The starting design was a nanobody modelled side-on against the hydroxyphenylacetyl-CoA thioesterase PaaI from Candidatus Verstraetearchaeota. All structures and binding outcomes here were predicted by computer, not measured.

Target: MFRDEPYNDMQELLSKDRIASVFGIRMLECSPGKCRMEMVVDERMLNAYGSCHGSAIFALADVAFAVSCNSSGVKSVALSMNINYRRPVRGGDRLVAEAKEESGGSTTALYRIRITNSEGKLVALADGLAYRIRG

Starting nanobody: QVQLVESGGGLVQAGGSLRLSCAASRSIAGVNFIGWYRQAPGKQRELVADISKDGIPYYADSVKGRFTIARDNAKNTAYLQMNSLKPEDTAVYYCNAYRYTGGGISLWGQGTQVTVSS

The predicted pose of the binder on its target:
Amino acid sequence: MFRDEPYNDMQELLSKDRIASVFGIRMLECSPGKCRMEMVVDERMLNAYGSCHGSAIFALADVAFAVSCNSSGVKSVALSMNINYRRPVRGGDRLVAEAKEESGGSTTALYRIRITNSEGKLVALADGLAYRIRG
Amino acid sequence: QVQLVESGGGLVQAGGSLRLSCAASRSIAGVNFIGWYRQAPGKQRELVADISKDGIPYYADSVKGRFTIARDNAKNTAYLQMNSLKPEDTAVYYCNAYRYTGGGISLWGQGTQVTVSS
Repeated sequence: MFRDEPYNDMQELLSKDRIASVFGIRMLECSPGKCRMEMVVDERMLNAYGSCHGSAIFALADVAFAVSCNSSGVKSVALSMNINYRRPVRGGDRLVAEAKEESGGSTTALYRIRITNSEGKLVALADGLAYRIRG
Repeated sequence: QVQLVESGGGLVQAGGSLRLSCAASRSIAGVNFIGWYRQAPGKQRELVADISKDGIPYYADSVKGRFTIARDNAKNTAYLQMNSLKPEDTAVYYCNAYRYTGGGISLWGQGTQVTVSS
């Protein structure tokens, strides 16, 4: 929280995101208001029954949201996020999150985050409300 | 720490070919993904192609069928064969190695310029 300047390079922003490193989240592509991120589910993300923990899926969604809303060059923070889990995930699954701005103005922007598995099936659907911080 | 050195970039006419190499200073056998991102002016880096430690390649839709990635663990080197090059392929190409040990660690080369003239 102690950096006031926006990031212009989303790979740099991502490199400073410690949670993204912990979960092994990497950026596939990014353009203003849209990004695609990847996470491979490993054993540290499994619950006691062997299914991927919802918190790991949420971390992927949250990082994708953060990269996407900051990709326009205006520092942005999350006001709220909601997630709905639609399909169980196994260890070794490759998850892709696509975060896309659905509507926005000078102060806030609403994002949709869609997470799919390697077969292209919907794993989770999230939305996020971003607040744009004026310099 | 592992250093990545790219070579093989340059100027080429549309329809031509280039072969990029990425030489690592240490073993790449345990690297989960090695490959290339590219960055055109004013854009973010995008993944072009990589290959997993199990030999599974990935290609961005924009290059599928034209680019081929290979990984030679014995030589600690990855190769990107770029055929049928288009002006849209013009960018700085960065080698990237990604490893999951203790969290995700991303290592980047210095970048090599690829310029495709029309």

Numbering is sequential along each chain, not an antibody scheme. Binder Phe33, Asp50 and Tyr98 surrounded target Arg26. Framework Tyr37 and Leu47 hydrogen-bonded to the target's strand backbone at Met27 and Leu28, while Gln44, Arg45 and Trp108 met the target's Asn8 to Gln11 stretch. In CDR3, Gly104 hydrogen-bonded to target Ser21.

Round one changed Thr101 to Tyr in CDR3, and the binder ended up with far better predicted binding. Neither residue held a steady contact with the target, so the contacts don't explain the gain. Tyr101 was carried forward.

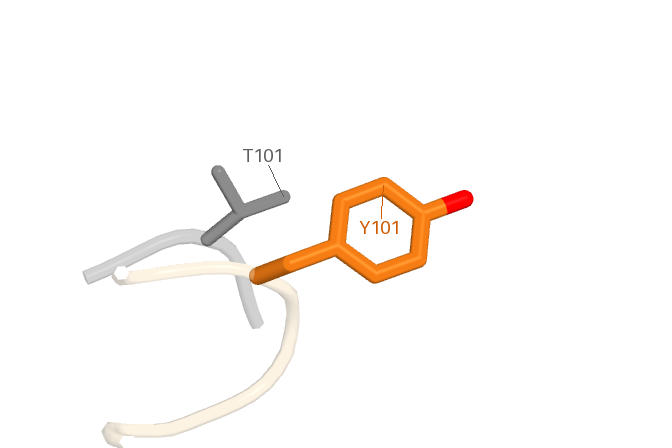
Thr101 to Tyr, with no target residue near enough to draw; close-ups show old side chains gray, new ones orange and target residues blue. Dashes in these pictures mark polar contacts in a single prediction; a bond that most other predictions lack is treated as absent in the text.

Under round two's Gly104 to Ser, predicted affinity moved downward. Serine kept glycine's backbone hydrogen bonds to target Ser21 and added side-chain bonds and packing there, while binder Gln44 lost touch with target Asp9. The extra local contacts brought no benefit, and glycine stayed.

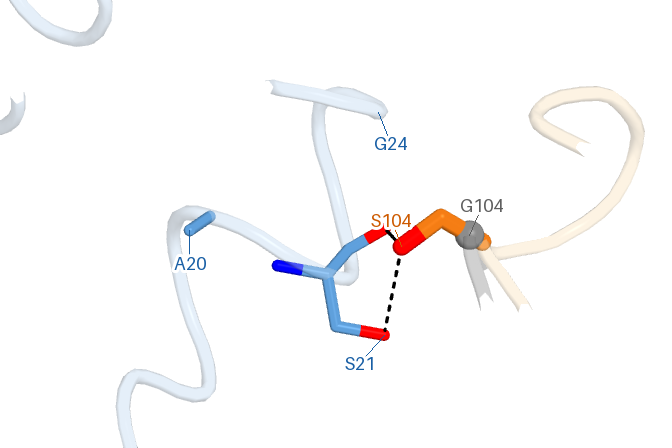
Gly104 to Ser beside target Ala20, Ser21 and Gly24.

With Phe33 to Glu in CDR1, round three predicted much poorer binding. The ring had packed against target Arg26, and the variant could not be placed reliably. Although an acid looks like a natural partner for arginine, this spot probably suited a flat aromatic face better.

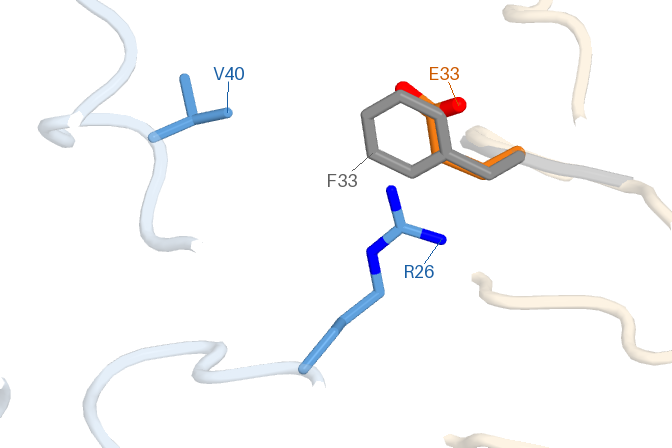
Phe33 to Glu, overlaid on the earlier pose, with target Arg26 and Val40.

For round four's binder, carrying Asp50 to Arg and Tyr58 to Val in CDR2 plus Tyr98 to Arg in CDR3, predicted association was strongly disfavored relative to the running best. No dependable pose emerged. Asp50 had formed a salt bridge with target Arg26, and Tyr98 had packed on it and Gly24. Two new positive charges there plausibly repelled Arg26, though no substitution was isolated.

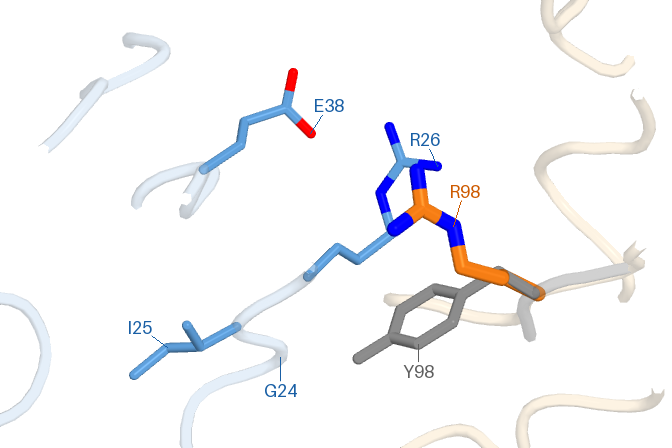
Tyr98 to Arg, overlaid on the earlier pose, with target Gly24, Ile25, Arg26 and Glu38.

Introduced together in round five, Asp50 to Thr, Tyr58 to Ile and Tyr100 to Val severely impaired predicted binding. The pose was again uncertain. Both tyrosines had only grazed the target, making the lost charge opposite Arg26 a likely but unproven culprit.

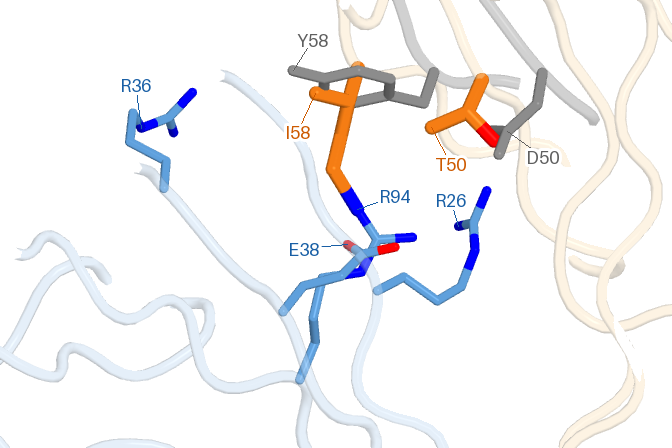
Tyr58 to Ile and Asp50 to Thr near target Arg26, Arg36, Glu38 and Arg94.

Round six's variant, Tyr100 to Asn in CDR3, was predicted to be affinity-enhancing. Tyrosine had brushed target Gly24 and Val40, whereas asparagine brushed only Gly24. A smaller polar group may have sat more easily at this edge, but no new contact explained the gain. Asn100 joined the running best.

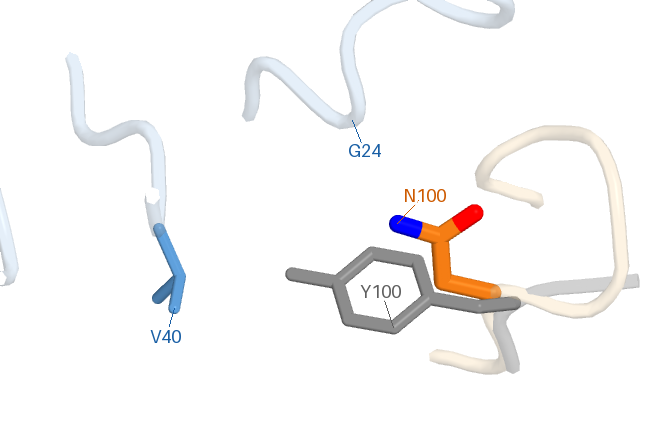
Tyr100 to Asn near target Gly24 and Val40.

As for round seven's Phe33 to Leu, Asn100 to Leu and Gly103 to Phe, the binder ended up far worse in predicted binding. It had no convincing placement. Losing the ring against target Arg26 would fit round three, but added bulk in CDR3, near target Gly24 and Ser21, could also have been responsible.

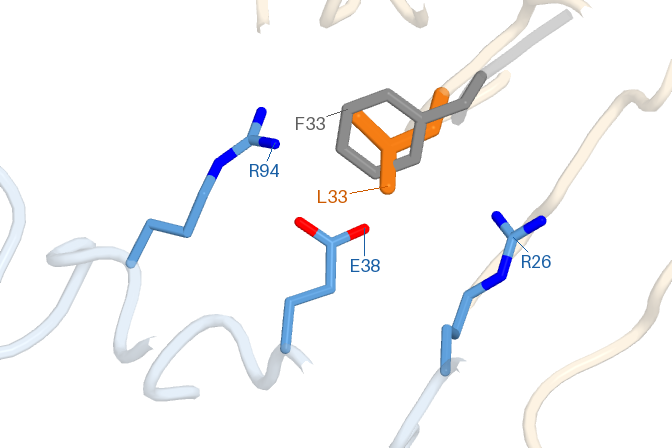
Phe33 to Leu with target Arg26, Glu38 and Arg94.

Under round eight's Tyr58 to Gly, Asn100 to Val and Gly102 to Asp, computed affinity fell steeply. The original residues had made only glancing contacts, Gly102 with target Arg44, yet the pose became unreliable. Altered loop flexibility might have mattered, though the contacts don't identify a cause.

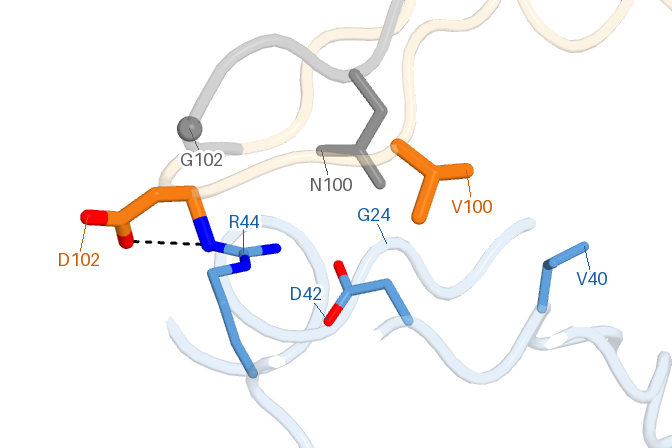
Asn100 to Val and Gly102 to Asp near target Gly24, Val40, Asp42 and Arg44.

Once round nine changed Ser106 to Asn in CDR3, binding was expected to be much poorer. Neither side chain steadily touched the target. Binder Phe33 gained packing on target Val40, and binder Tyr101 on target Asp42 and Arg44, perhaps reflecting a shifted loop, but the loss had no direct explanation.

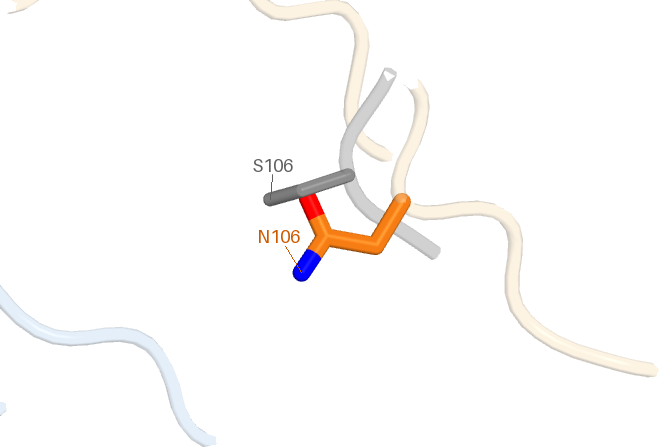
Ser106 to Asn, with no target residue near enough to draw.

Round ten revisited Gly104 to Ser, now alongside Asn100, and predicted association was heavily disfavored against the running best. Serine again preserved the backbone bonds to target Ser21 and added packing and a side-chain bond. Those contacts gave no reason for the drop.

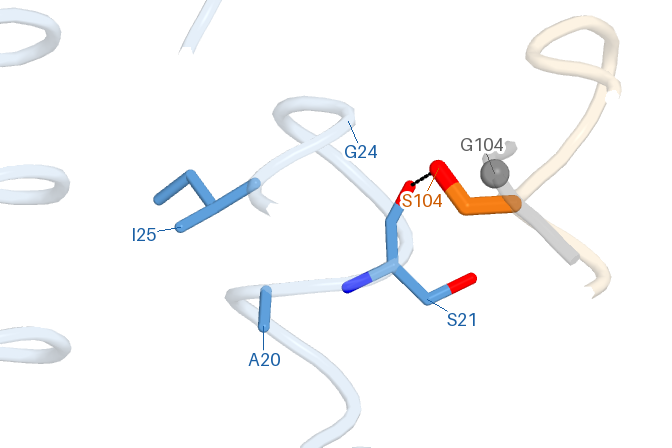
Gly104 to Ser with target Ala20, Ser21, Gly24 and Ile25.

When introduced in round eleven, Asp50 to Glu impaired modelled binding. The salt bridge to target Arg26 survived, but the longer side chain brought its charge near target Glu38, suggesting repulsion. Binder Tyr98 also lost a hydrogen bond to the backbone of target Gly24, and some new packing elsewhere did not compensate.

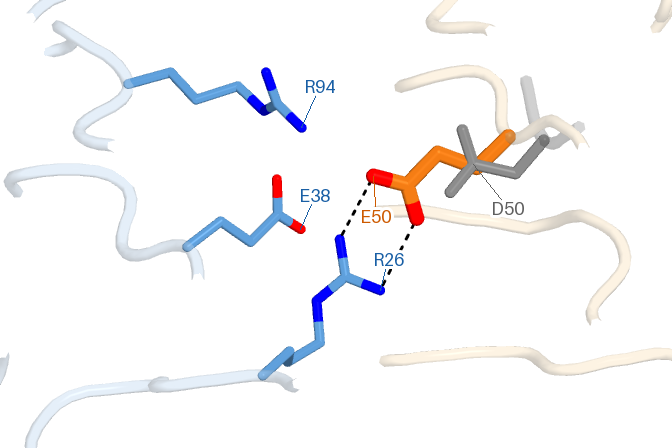
Asp50 to Glu among target Arg26, Glu38 and Arg94.

Round twelve's variant, combining Ser52 to Thr, Ile56 to Arg and Tyr58 to Gln in CDR2, was computed to enhance affinity. Positions 52 and 56 had no steady contacts before or after. Where Tyr58 had skimmed target Arg36 and Arg94, glutamine hydrogen-bonded to target Glu38 and Arg94. An amide can donate to an acid and accept from an arginine, which may explain the gain, but it was never tested alone. All three were carried forward.

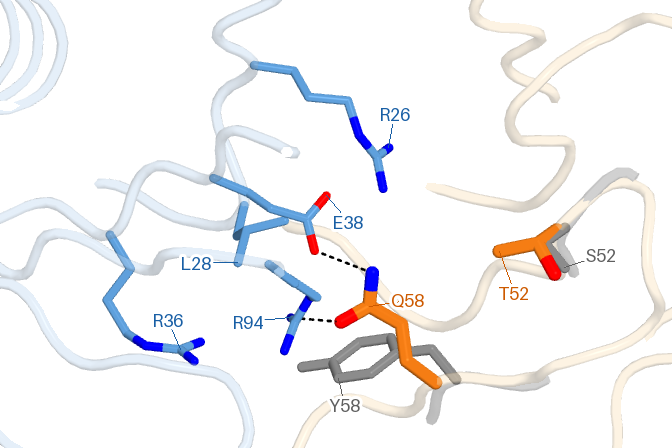
Tyr58 to Gln and Ser52 to Thr near target Arg26, Leu28, Arg36, Glu38 and Arg94.

As for Asp50 to Ser in round thirteen, predicted binding ended up far worse. Serine could not form the salt bridge with target Arg26, and no trustworthy pose remained. Together with the glutamate result, this suggested that both charge and length mattered.

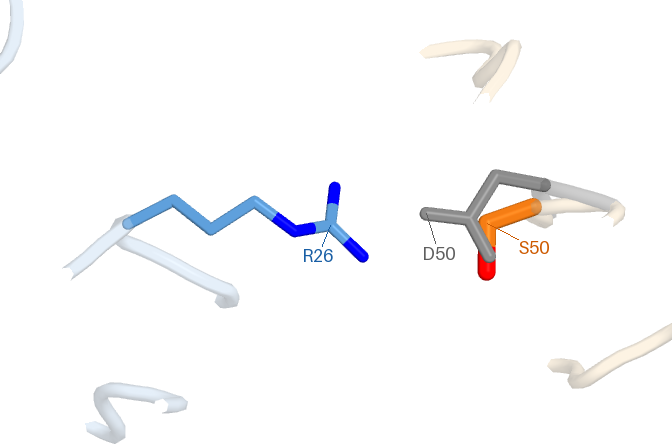
Asp50 to Ser, overlaid on the earlier pose, facing target Arg26.

Under round fourteen's Gly104 to Asn, predicted affinity declined. Asparagine packed on target Ser21 and Gly24 and bonded to the Ser21 backbone through its side chain, but glycine's backbone bonds were gone. That may have contributed, although serine had kept them and still lost ground.

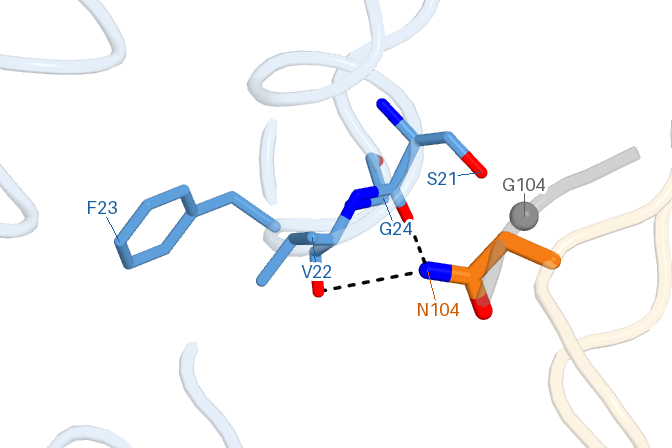
Gly104 to Asn beside target Ser21, Val22, Phe23 and Gly24.

With Gly104 to Tyr in round fifteen, binding was expected to be comparable. Tyrosine retained the backbone bonds and packed on target Ser21, Phe23 and Gly24, while binder Tyr98 gained bonds to the target backbone at Gly24 and Ile25. Size alone therefore could not explain the serine and asparagine results. Glycine stayed.

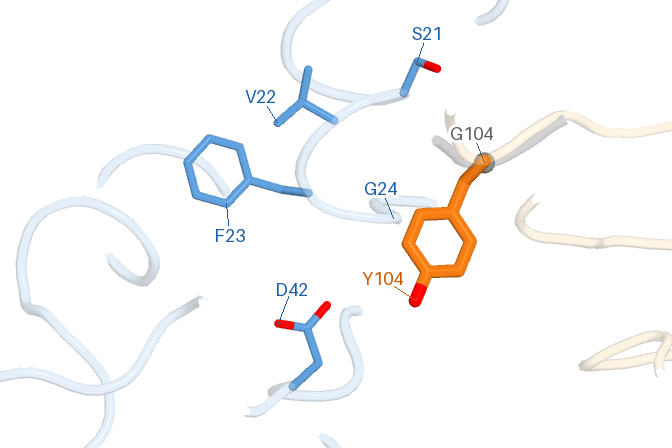
Gly104 to Tyr with target Ser21, Val22, Phe23, Gly24 and Asp42.

The best design overall came from round twelve and carried Ser52 to Thr, Ile56 to Arg, Tyr58 to Gln, Tyr100 to Asn and Thr101 to Tyr. It had a confidently modelled interface and far better predicted binding than the start.

Final nanobody: QVQLVESGGGLVQAGGSLRLSCAASRSIAGVNFIGWYRQAPGKQRELVADITKDGRPQYADSVKGRFTIARDNAKNTAYLQMNSLKPEDTAVYYCNAYRNYGGGISLWGQGTQVTVSS

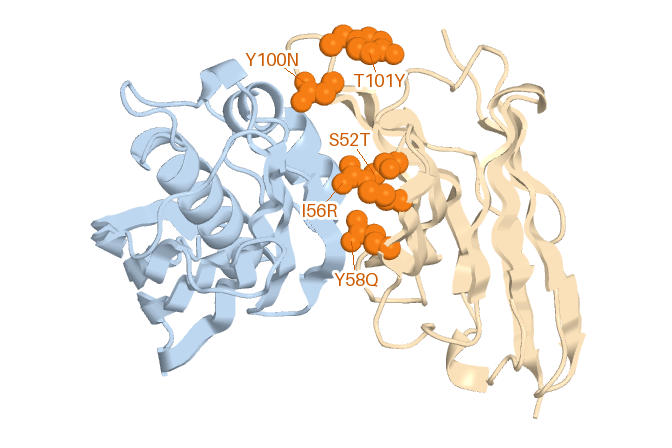
The final complex, target pale blue and binder pale orange, with changed side chains as orange spheres.

The predictions favored surrounding target Arg26 with an aromatic ring at binder position 33, the short acid Asp50 and probably Tyr98. Binder Gln58, as part of the CDR2 trio, suited target Glu38 and Arg94. In CDR3 they favored Asn100, Tyr101 and Ser106, despite little direct contact, and glycine or tyrosine at 104 with its backbone bonded to target Ser21. Framework Tyr37, Gln44, Arg45, Leu47 and Trp108 carried the remaining interface but were never varied. The predictions argued against neutralizing or lengthening Asp50, an acid at 33, serine or asparagine at 104, asparagine at 106 and, less certainly, positive charges facing target Arg26.